The target was a lipoyl-binding domain-containing protein from Thermodesulfobacteriota. Its site combined an exposed strand, adjoining loops and a short helical stretch, and the binder was a nanobody. Every structure and outcome here, and so every conclusion about binding, came from computation rather than measurement.

Target sequence: MITLIQVPRHAAGLMNRVPKKIRRIILIEWLKKDGEPVDDGEPVVVLNTVKASIEMVSEASGHTFHLLKVGDRVVVGDILGVVADNRAEFLEYKKHNLNNLV

Starting nanobody: QVQLVESGGGLVQAGGSLRLSCAASGFISNIRVMGWYRQAPGKEREFVAAIDLISRSLYYADSVKGRFTISRDNAKNTVYLQMNSLKPEDTAVYYCAVSTENIWDFFERATYWGQGTQVTVSS

Backbone model:
């Protein structure tokens, strides 16, 4: 089963009082390596907004697979990676979602 | 309607650790976000850390990321702030705060505030 690791809608709200010129969200850290096992509720990725760092937890158990890399600028709704049962499931996801190649 | 009781403040040497606790009571069913602010003398109150009790996402000010960890117990009425590698700049009154709305409203204005606990970091 594929569970998305996706930039949350709340990240935009954290920047409401930040001047537009400097607003940004950056993927600053993966807390799980590509392919590493992860449990439900375990921290997986860190985003930085101008106002705060957001440490997101996994909403499923499985293996963490990266789609974006540290340093990438992102926007609400971007898929950073997935939690999948295994690499074969992840590769099948990627095959069907080619427009997520960045 | 919600009472917040902080504990765990004190005097600690630089490089040391301290663990703050905040217990919530009263009408707690609507609490969505719990977290910490701090205020040093002559400075504005600033965000430190928060946890969204629904998404479980953790939020940290850049000045504390990697040194402080926010967590909660299984009852979800109590949050902790583990403060490691403390610096003199961390000296402040630490306030527990909650919001009954999303994390967005926590950053704008928290709904309830504790009385604060003093943390003093000596060099």
């Amino acid at each position: 089963m594929i569970t998305l690791i996706q930039v949350p809608r709340h990240a935009a709200g954290l920047m409401n009082r930040v001047p537009k010129k400097i607003r940004r969200i950056i993927l600053i850290e993966w807390l799980k390596k590509d392919g590493e096992p992860v449990d439900d509720g375990e921290p997986v990725v860190v985003l930085n907004t101008v106002k705060a760092s957001i440490e997101m937890v996994s909403e499923a158990s499985g293996h963490t697979f990266h789609l974006l890399k540290v340093g990438d600028r992102v926007v609400v709704g971007d898929i950073l990676g997935v939690v999948a049962d295994n690499r074969a499931e992840f590769l099948e996801y990627k095959k069907h979602n080619l427009n997520n190649l960045v | 309607q919600v009472q917040l009781v902080e504990s765990g403040g004190g005097l600690v040497q630089a490089g040391g650790s301290l663990r703050l606790s905040c217990a919530a009571s009263g009408f707690i069913s609507n609490i969505r976000v719990m977290g910490w602010y701090r205020q040093a003398p002559g400075k504005e109150r600033e965000f430190v850390a928060a946890i969204d009790l629904i998404s479980r996402s953790l939020y940290y000010a850049d000045s504390v990321k990697g040194r402080f960890t926010i967590s909660r117990d299984n009852a979800k009425n109590t949050v902790y702030l583990q403060m490691n590698s403390l610096k003199p700049e961390d000296t402040a009154v630490y306030y527990c705060a909650v919001s009954t709305e999303n994390i967005w409203d926590f950053f704008e204005r928290a709904t309830y505030w504790g009385q604060g606990t003093q943390v003093t970091v000596s060099s």

Numbering ran sequentially along each chain, without an antibody scheme. In the starting model, the binder's CDR2 loop and adjacent framework paired with the target strand around Ser53 and Glu55, while CDR3 met the target between His10 and Arg17. Each mutant carried replacements in the binder and was compared with the baseline, the best design up to that point.

## Mutant 1

Arginine 56 was changed to tyrosine. This CDR2 arginine had formed a salt bridge with target Asp40 and rested against Val57. The mutant ranked far worse and could not be docked reliably, plausibly because neutral tyrosine could not replace the charge pair.

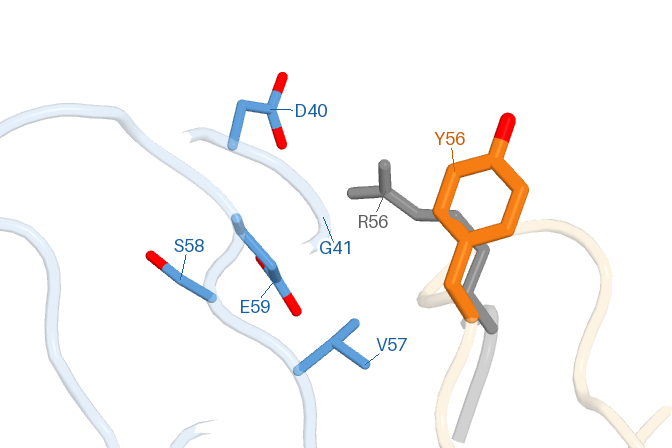
Arginine 56 to tyrosine near target Asp40 and Val57, with the old side chain gray, the new one orange and target residues blue. Dashes in these pictures mark polar contacts in a single prediction; the text counts only contacts that most of the models share.

## Mutant 2

Tyrosine 59, a CDR2 residue lying against target Leu14 and Ile54, was changed to histidine. The calculation strongly disfavored it. His59 reached only Ile54, and binder Lys65 lost its salt bridge to target Glu55. The smaller, more polar ring probably covered this hydrophobic patch poorly.

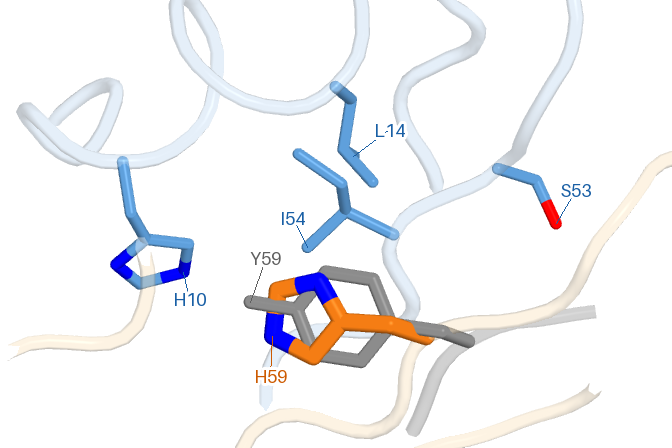
Tyrosine 59 to histidine, with target Leu14 and Ile54.

## Mutant 3

Leucine 58 to asparagine was paired with phenylalanine 107 to proline. In CDR2, Leu58 had touched target Glu55 and shared a backbone hydrogen bond with it; in CDR3, Phe107 had covered target Leu14. Binding was predicted to be weaker. Asn58 kept the backbone bond and added another hydrogen bond to Glu55, but Pro107 made no lasting contact. Lost hydrophobic cover may have outweighed the gain, though neither replacement was tested alone.

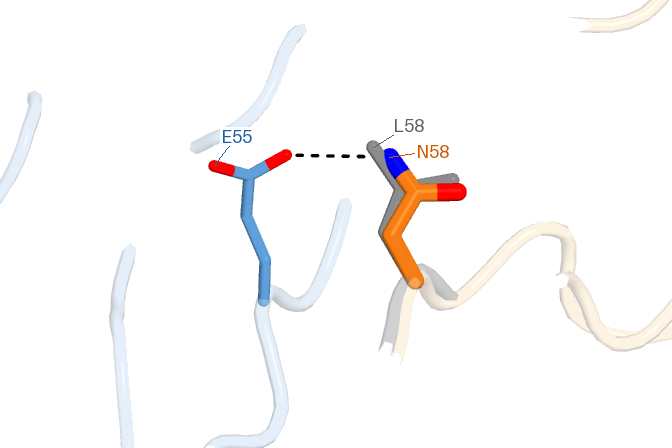
Leucine 58 to asparagine, with target Glu55.

## Mutant 4

Tryptophan 104 in CDR3, which lay against target Gly13 and Asn16, was changed to glutamine. The mutant ranked better and became the baseline. Gln104 touched only Gly13, so its contacts did not explain the gain; a flexible polar side chain may simply have suited this spot better than a large ring.

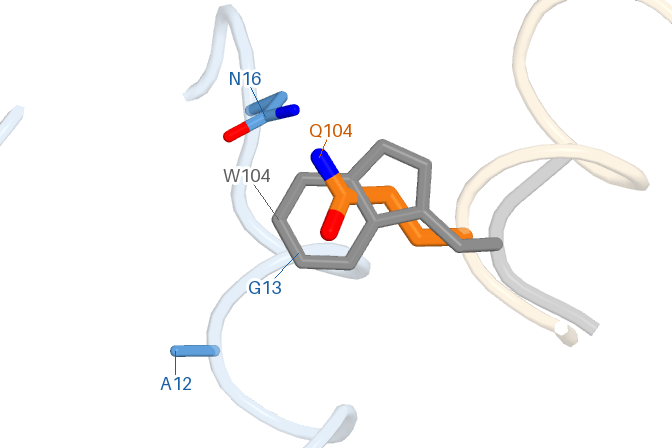
Tryptophan 104 to glutamine, with target Gly13 and Asn16.

## Mutant 5

Leucine 58 to tryptophan came with tyrosine 59 to lysine. The old residues had contacted target Glu55 and the Leu14–Ile54 patch, respectively. By the model, the mutant was much less likely to bind, and its placement was uncertain. Either added bulk at 58 or charge at 59 could have been responsible.

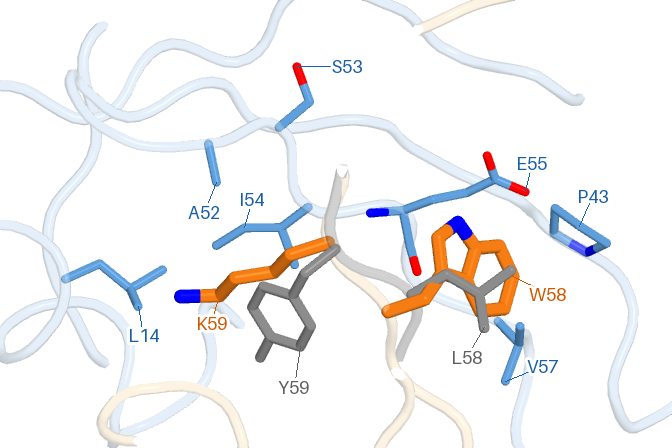
Leucine 58 to tryptophan and tyrosine 59 to lysine, overlaid on the earlier pose near target Leu14, Ile54 and Glu55.

## Mutant 6

Serine 55 was changed to phenylalanine and serine 57 to arginine. These CDR2 serines had only grazed the target, the first at Val57 and the second at Ile54, Glu55 and Met56. The pair ranked far worse, with no dependable pose. Crowding or an ill-placed charge was possible, but the two effects could not be separated.

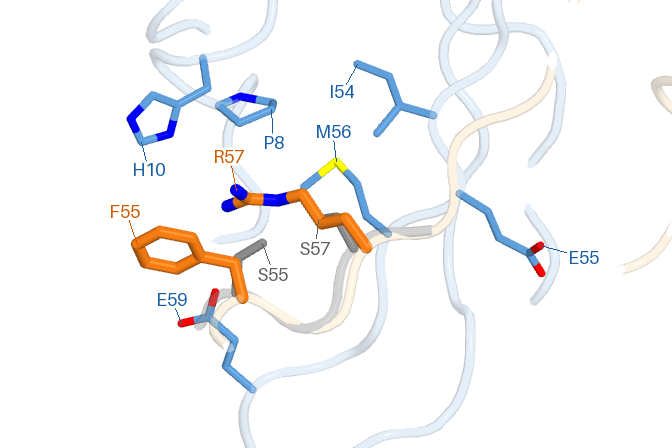
Serine 55 to phenylalanine and serine 57 to arginine, near target Ile54, Glu55 and Met56.

## Mutant 7

Leucine 58 to tryptophan was combined with glutamate 108 to leucine. Leu58 had adjoined target Glu55, and Glu108 in CDR3 had hydrogen-bonded to target Asn16 in this baseline. The combination was predicted to destabilize the complex severely, and no clear binding mode emerged. Leucine could not supply that side-chain bond, though the tryptophan may also have contributed.

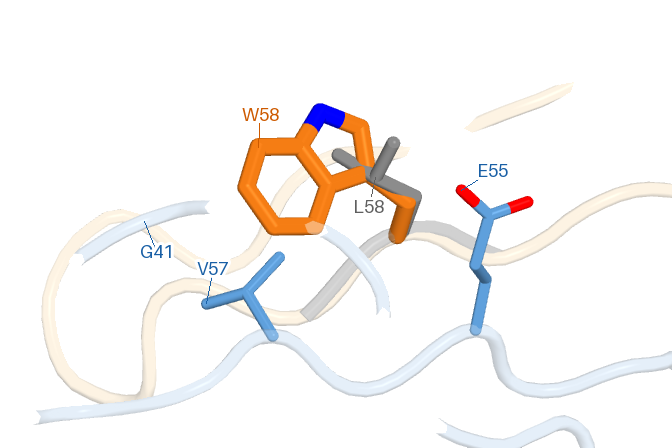
Leucine 58 to tryptophan, overlaid on the earlier pose near target Glu55 and Val57.

## Mutant 8

Leucine 58, beside target Glu55, was changed to phenylalanine. The ranking was essentially unchanged, and the baseline stood. Phe58 kept both the backbone bond and the packing with Glu55 and also reached target Val57, suggesting that extra packing here was worth little.

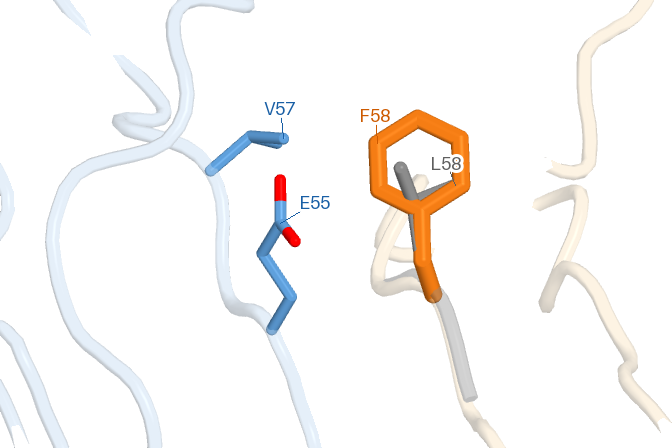
Leucine 58 to phenylalanine, with target Glu55 and Val57.

## Mutant 9

Arginine 56 was changed to aspartate. Besides contacting target Asp40 and Val57, the arginine had hydrogen-bonded to the backbone of target Ser58. Much weaker binding was predicted, with no trustworthy pose. Placing a negative charge near Asp40 probably turned attraction into repulsion.

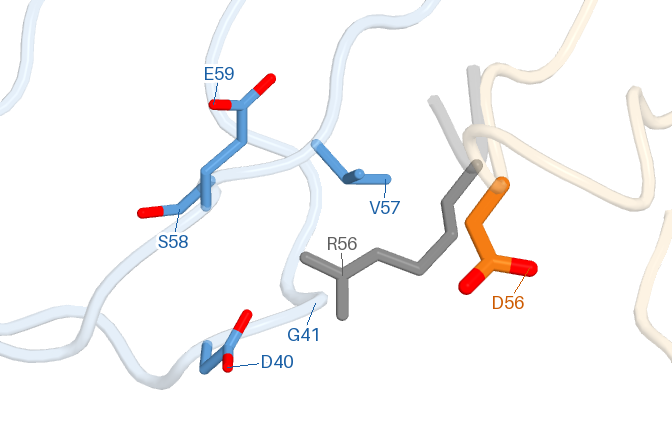
Arginine 56 to aspartate, with target Asp40, Val57 and Ser58.

## Mutant 10

Tyrosine 59, spanning target Leu14 and Ile54, was changed to asparagine. This ranked far worse. Asn59 hydrogen-bonded to target His10, which binder Asn102 no longer touched. Binder Glu44, Phe47 and Asp62 gained contacts with target Arg17, Leu14 and Lys51, respectively, but these apparently could not compensate for the missing ring.

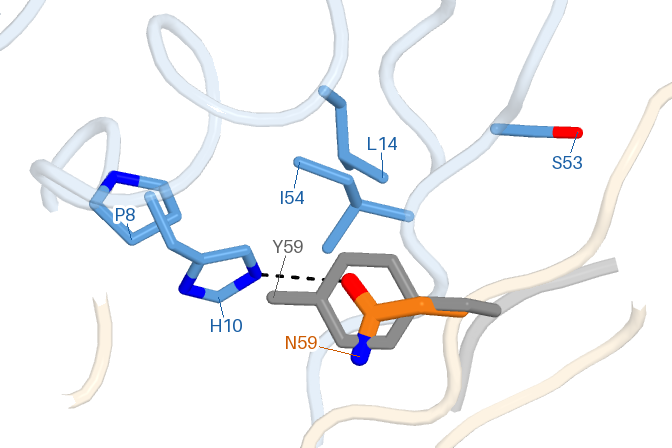
Tyrosine 59 to asparagine, with target His10, Leu14 and Ile54.

## Mutant 11

Tyrosine 59 was changed to arginine, at the same contact with target Leu14 and Ile54. The model judged binding far less likely and did not settle on a pose. Although long, arginine was probably too polar for this surface.

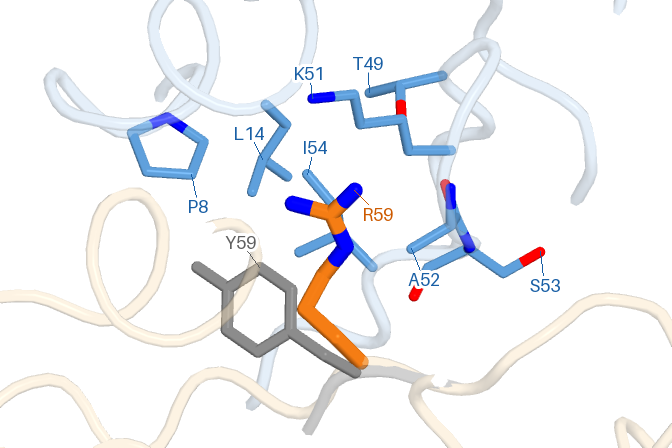
Arginine in place of tyrosine 59, overlaid on the earlier pose near target Leu14 and Ile54.

## Mutant 12

Arginine 32 to lysine accompanied leucine 58 to lysine. Arg32 in CDR1 had made no persistent target contact, while Leu58 had sat against target Glu55. The calculation favored the pair, which became the baseline. Lys32 also stayed clear of the target, and Lys58 kept only the backbone bond. Positive charge near Glu55 may have helped, but no salt bridge appeared and neither replacement could be credited alone.

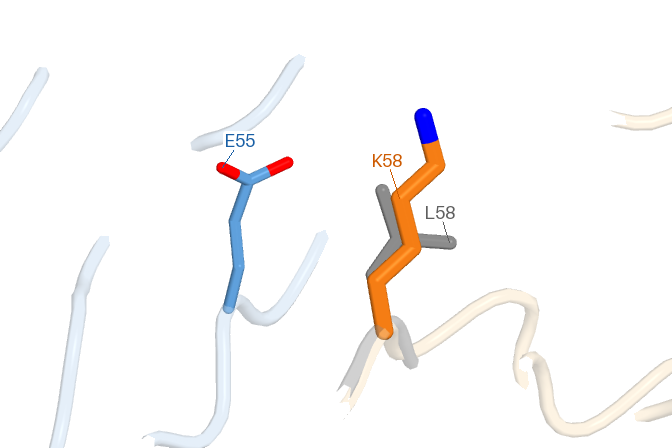
Leucine 58 to lysine, with target Glu55.

## Mutant 13

Tyrosine 59, still covering target Leu14 and Ile54, was changed to lysine, this time alone. A large destabilization was predicted, and the binder's position was unresolved. As with arginine, a charged chain seemed a poor substitute for the ring.

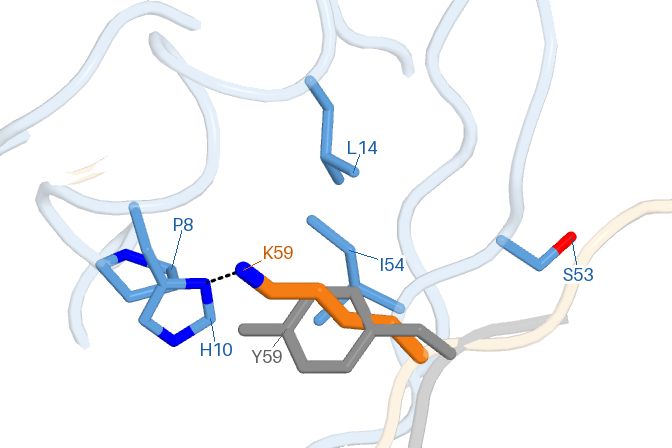
Tyrosine 59 to lysine, with target Leu14 and Ile54.

## Mutant 14

Arginine 56 to isoleucine was joined by isoleucine 103 to leucine. Arg56 had engaged target Asp40 and Val57, and Ile103 in CDR3 had touched target His10. The mutant was heavily disfavored by the calculation and lacked a reliable pose. Losing the salt bridge was the likelier cause, although Leu103 was not tested separately.

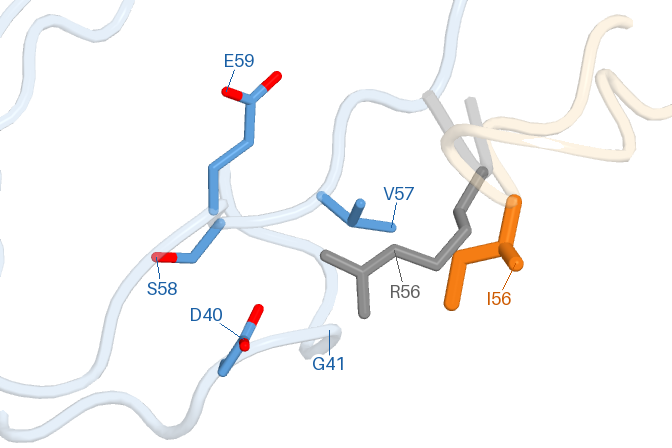
Arginine 56 to isoleucine, with target Asp40 and Val57.

## Mutant 15

Arginine 56 to tyrosine was repeated on the current baseline, where the arginine still contacted target Asp40 and Val57. It again ranked far worse. This time a pose emerged, with Tyr56 merely brushing Val57, consistent with a need for the charge pair.

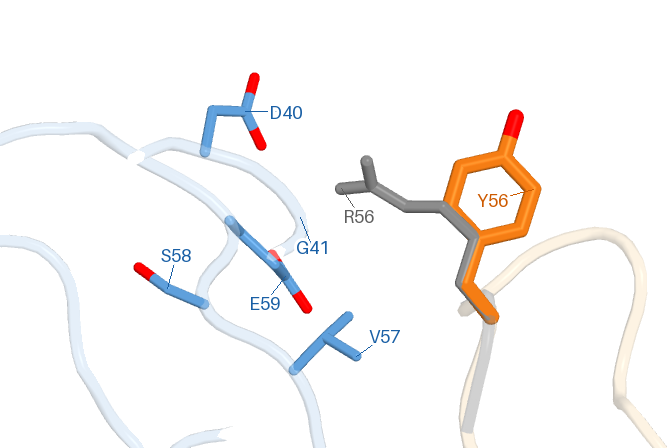
Arginine 56 to tyrosine, with target Asp40 and Val57.

## Mutant 16

Arginine 56 and glutamate 108 were each changed to threonine. Their polar partners on the target had been Asp40 and Asn16, respectively. The mutant was predicted to bind much more weakly. Thr56 scarcely reached target Val57, Thr108 had no stable contact, and binder Asn102 left target His10. Binder Tyr59 bonded to His10 and Lys65 reached target Glu29 and Val46, apparently without making up for the losses.

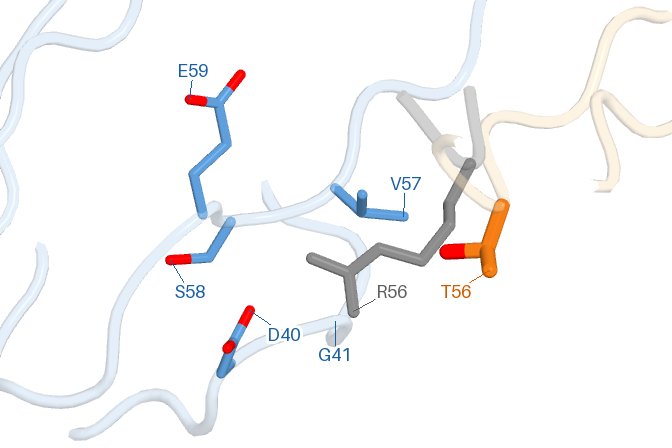
Arginine 56 to threonine, with target Asp40 and Val57.

## Mutant 17

Lysine 58, whose backbone bonded to target Glu55, was changed to tryptophan. The mutant ranked far worse. Trp58 kept that bond and lay against target Pro43, Glu55 and Val57, while target His10 gained a hydrogen bond from binder Tyr59 and lost Asn102. These contacts did not clearly explain the drop; the large ring may have shifted the binder.

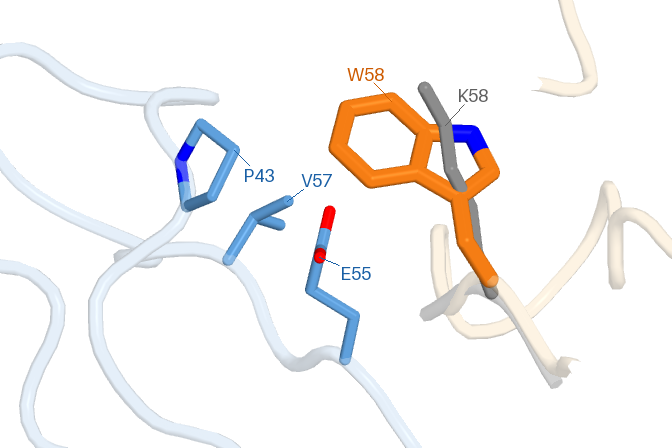
Lysine 58 to tryptophan, with target Pro43, Glu55 and Val57.

## Mutant 18

Serine 57, in faint contact with target Ile54, Glu55 and Met56, was changed to tyrosine. Tighter binding was predicted, and this became the baseline. Tyr57 packed against target Pro8, Ile54, Met56 and Val57, and binder Gln104 now reached target His10. The ring probably covered nonpolar surface that serine had left open.

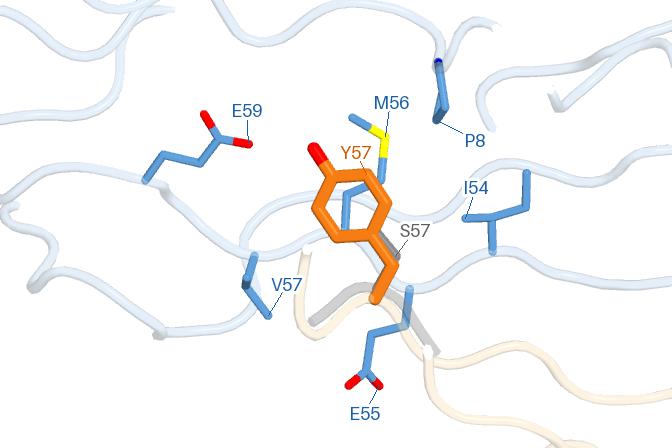
Serine 57 to tyrosine, with target Pro8, Ile54, Met56 and Val57.

## Mutant 19

Tyrosine 57 to serine was paired with lysine 58 to tyrosine. Tyr57 had covered target Pro8, Ile54, Met56 and Val57, and Lys58 had backbone-bonded to target Glu55. The calculation disfavored the pair. Ser57 only skimmed the strand, and binder Gln104 lost target His10. Tyr58 kept the backbone bond and touched target Glu55 and Val57, but a ring there apparently could not stand in for one at 57.

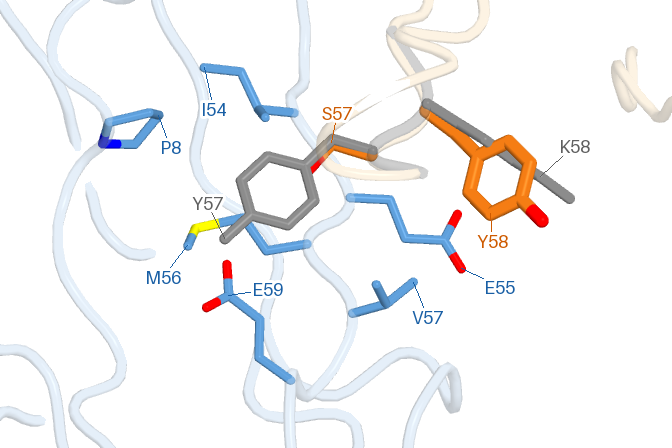
Tyrosine 57 to serine and lysine 58 to tyrosine, with target Pro8, Ile54, Glu55 and Val57.

## The final design

Mutant 18 was the best overall, ranking far better than the start with a confidently predicted interface. It carried arginine 32 to lysine, serine 57 to tyrosine, leucine 58 to lysine and tryptophan 104 to glutamine.

Final nanobody: QVQLVESGGGLVQAGGSLRLSCAASGFISNIKVMGWYRQAPGKEREFVAAIDLISRYKYYADSVKGRFTISRDNAKNTVYLQMNSLKPEDTAVYYCAVSTENIQDFFERATYWGQGTQVTVSS

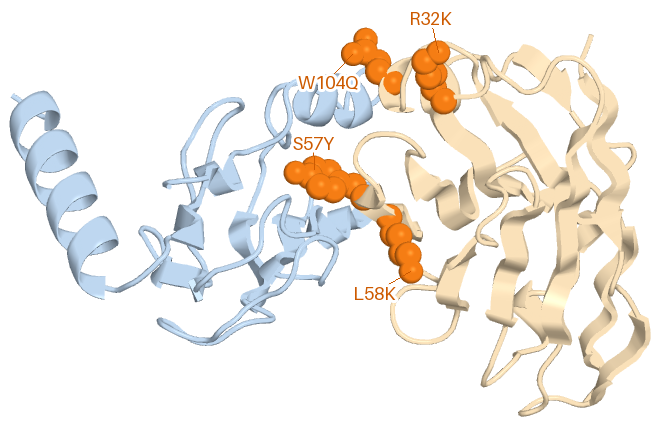
The final complex, with the target pale blue, the binder pale orange and side chains differing from the start as orange spheres.

The predictions favored an interface centered on CDR2: arginine at binder position 56 facing target Asp40, tyrosine at 57 covering Pro8, Ile54, Met56 and Val57, and tyrosine at 59 over Leu14 and Ile54. The backbones of binder residues 58 and 60 paired with target Glu55 and Ser53. Position 58 accepted leucine, phenylalanine or, alongside Lys32, lysine.

In CDR3, the calculation preferred glutamine to tryptophan at 104, near target His10 and Gly13. Keeping Phe107 on target Leu14 and Glu108 at target Asn16 also looked prudent, though both were altered only in pairs. The replacements to avoid, by the model, were neutral or acidic residues at 56, small polar or charged residues at 59, and tryptophan at 58.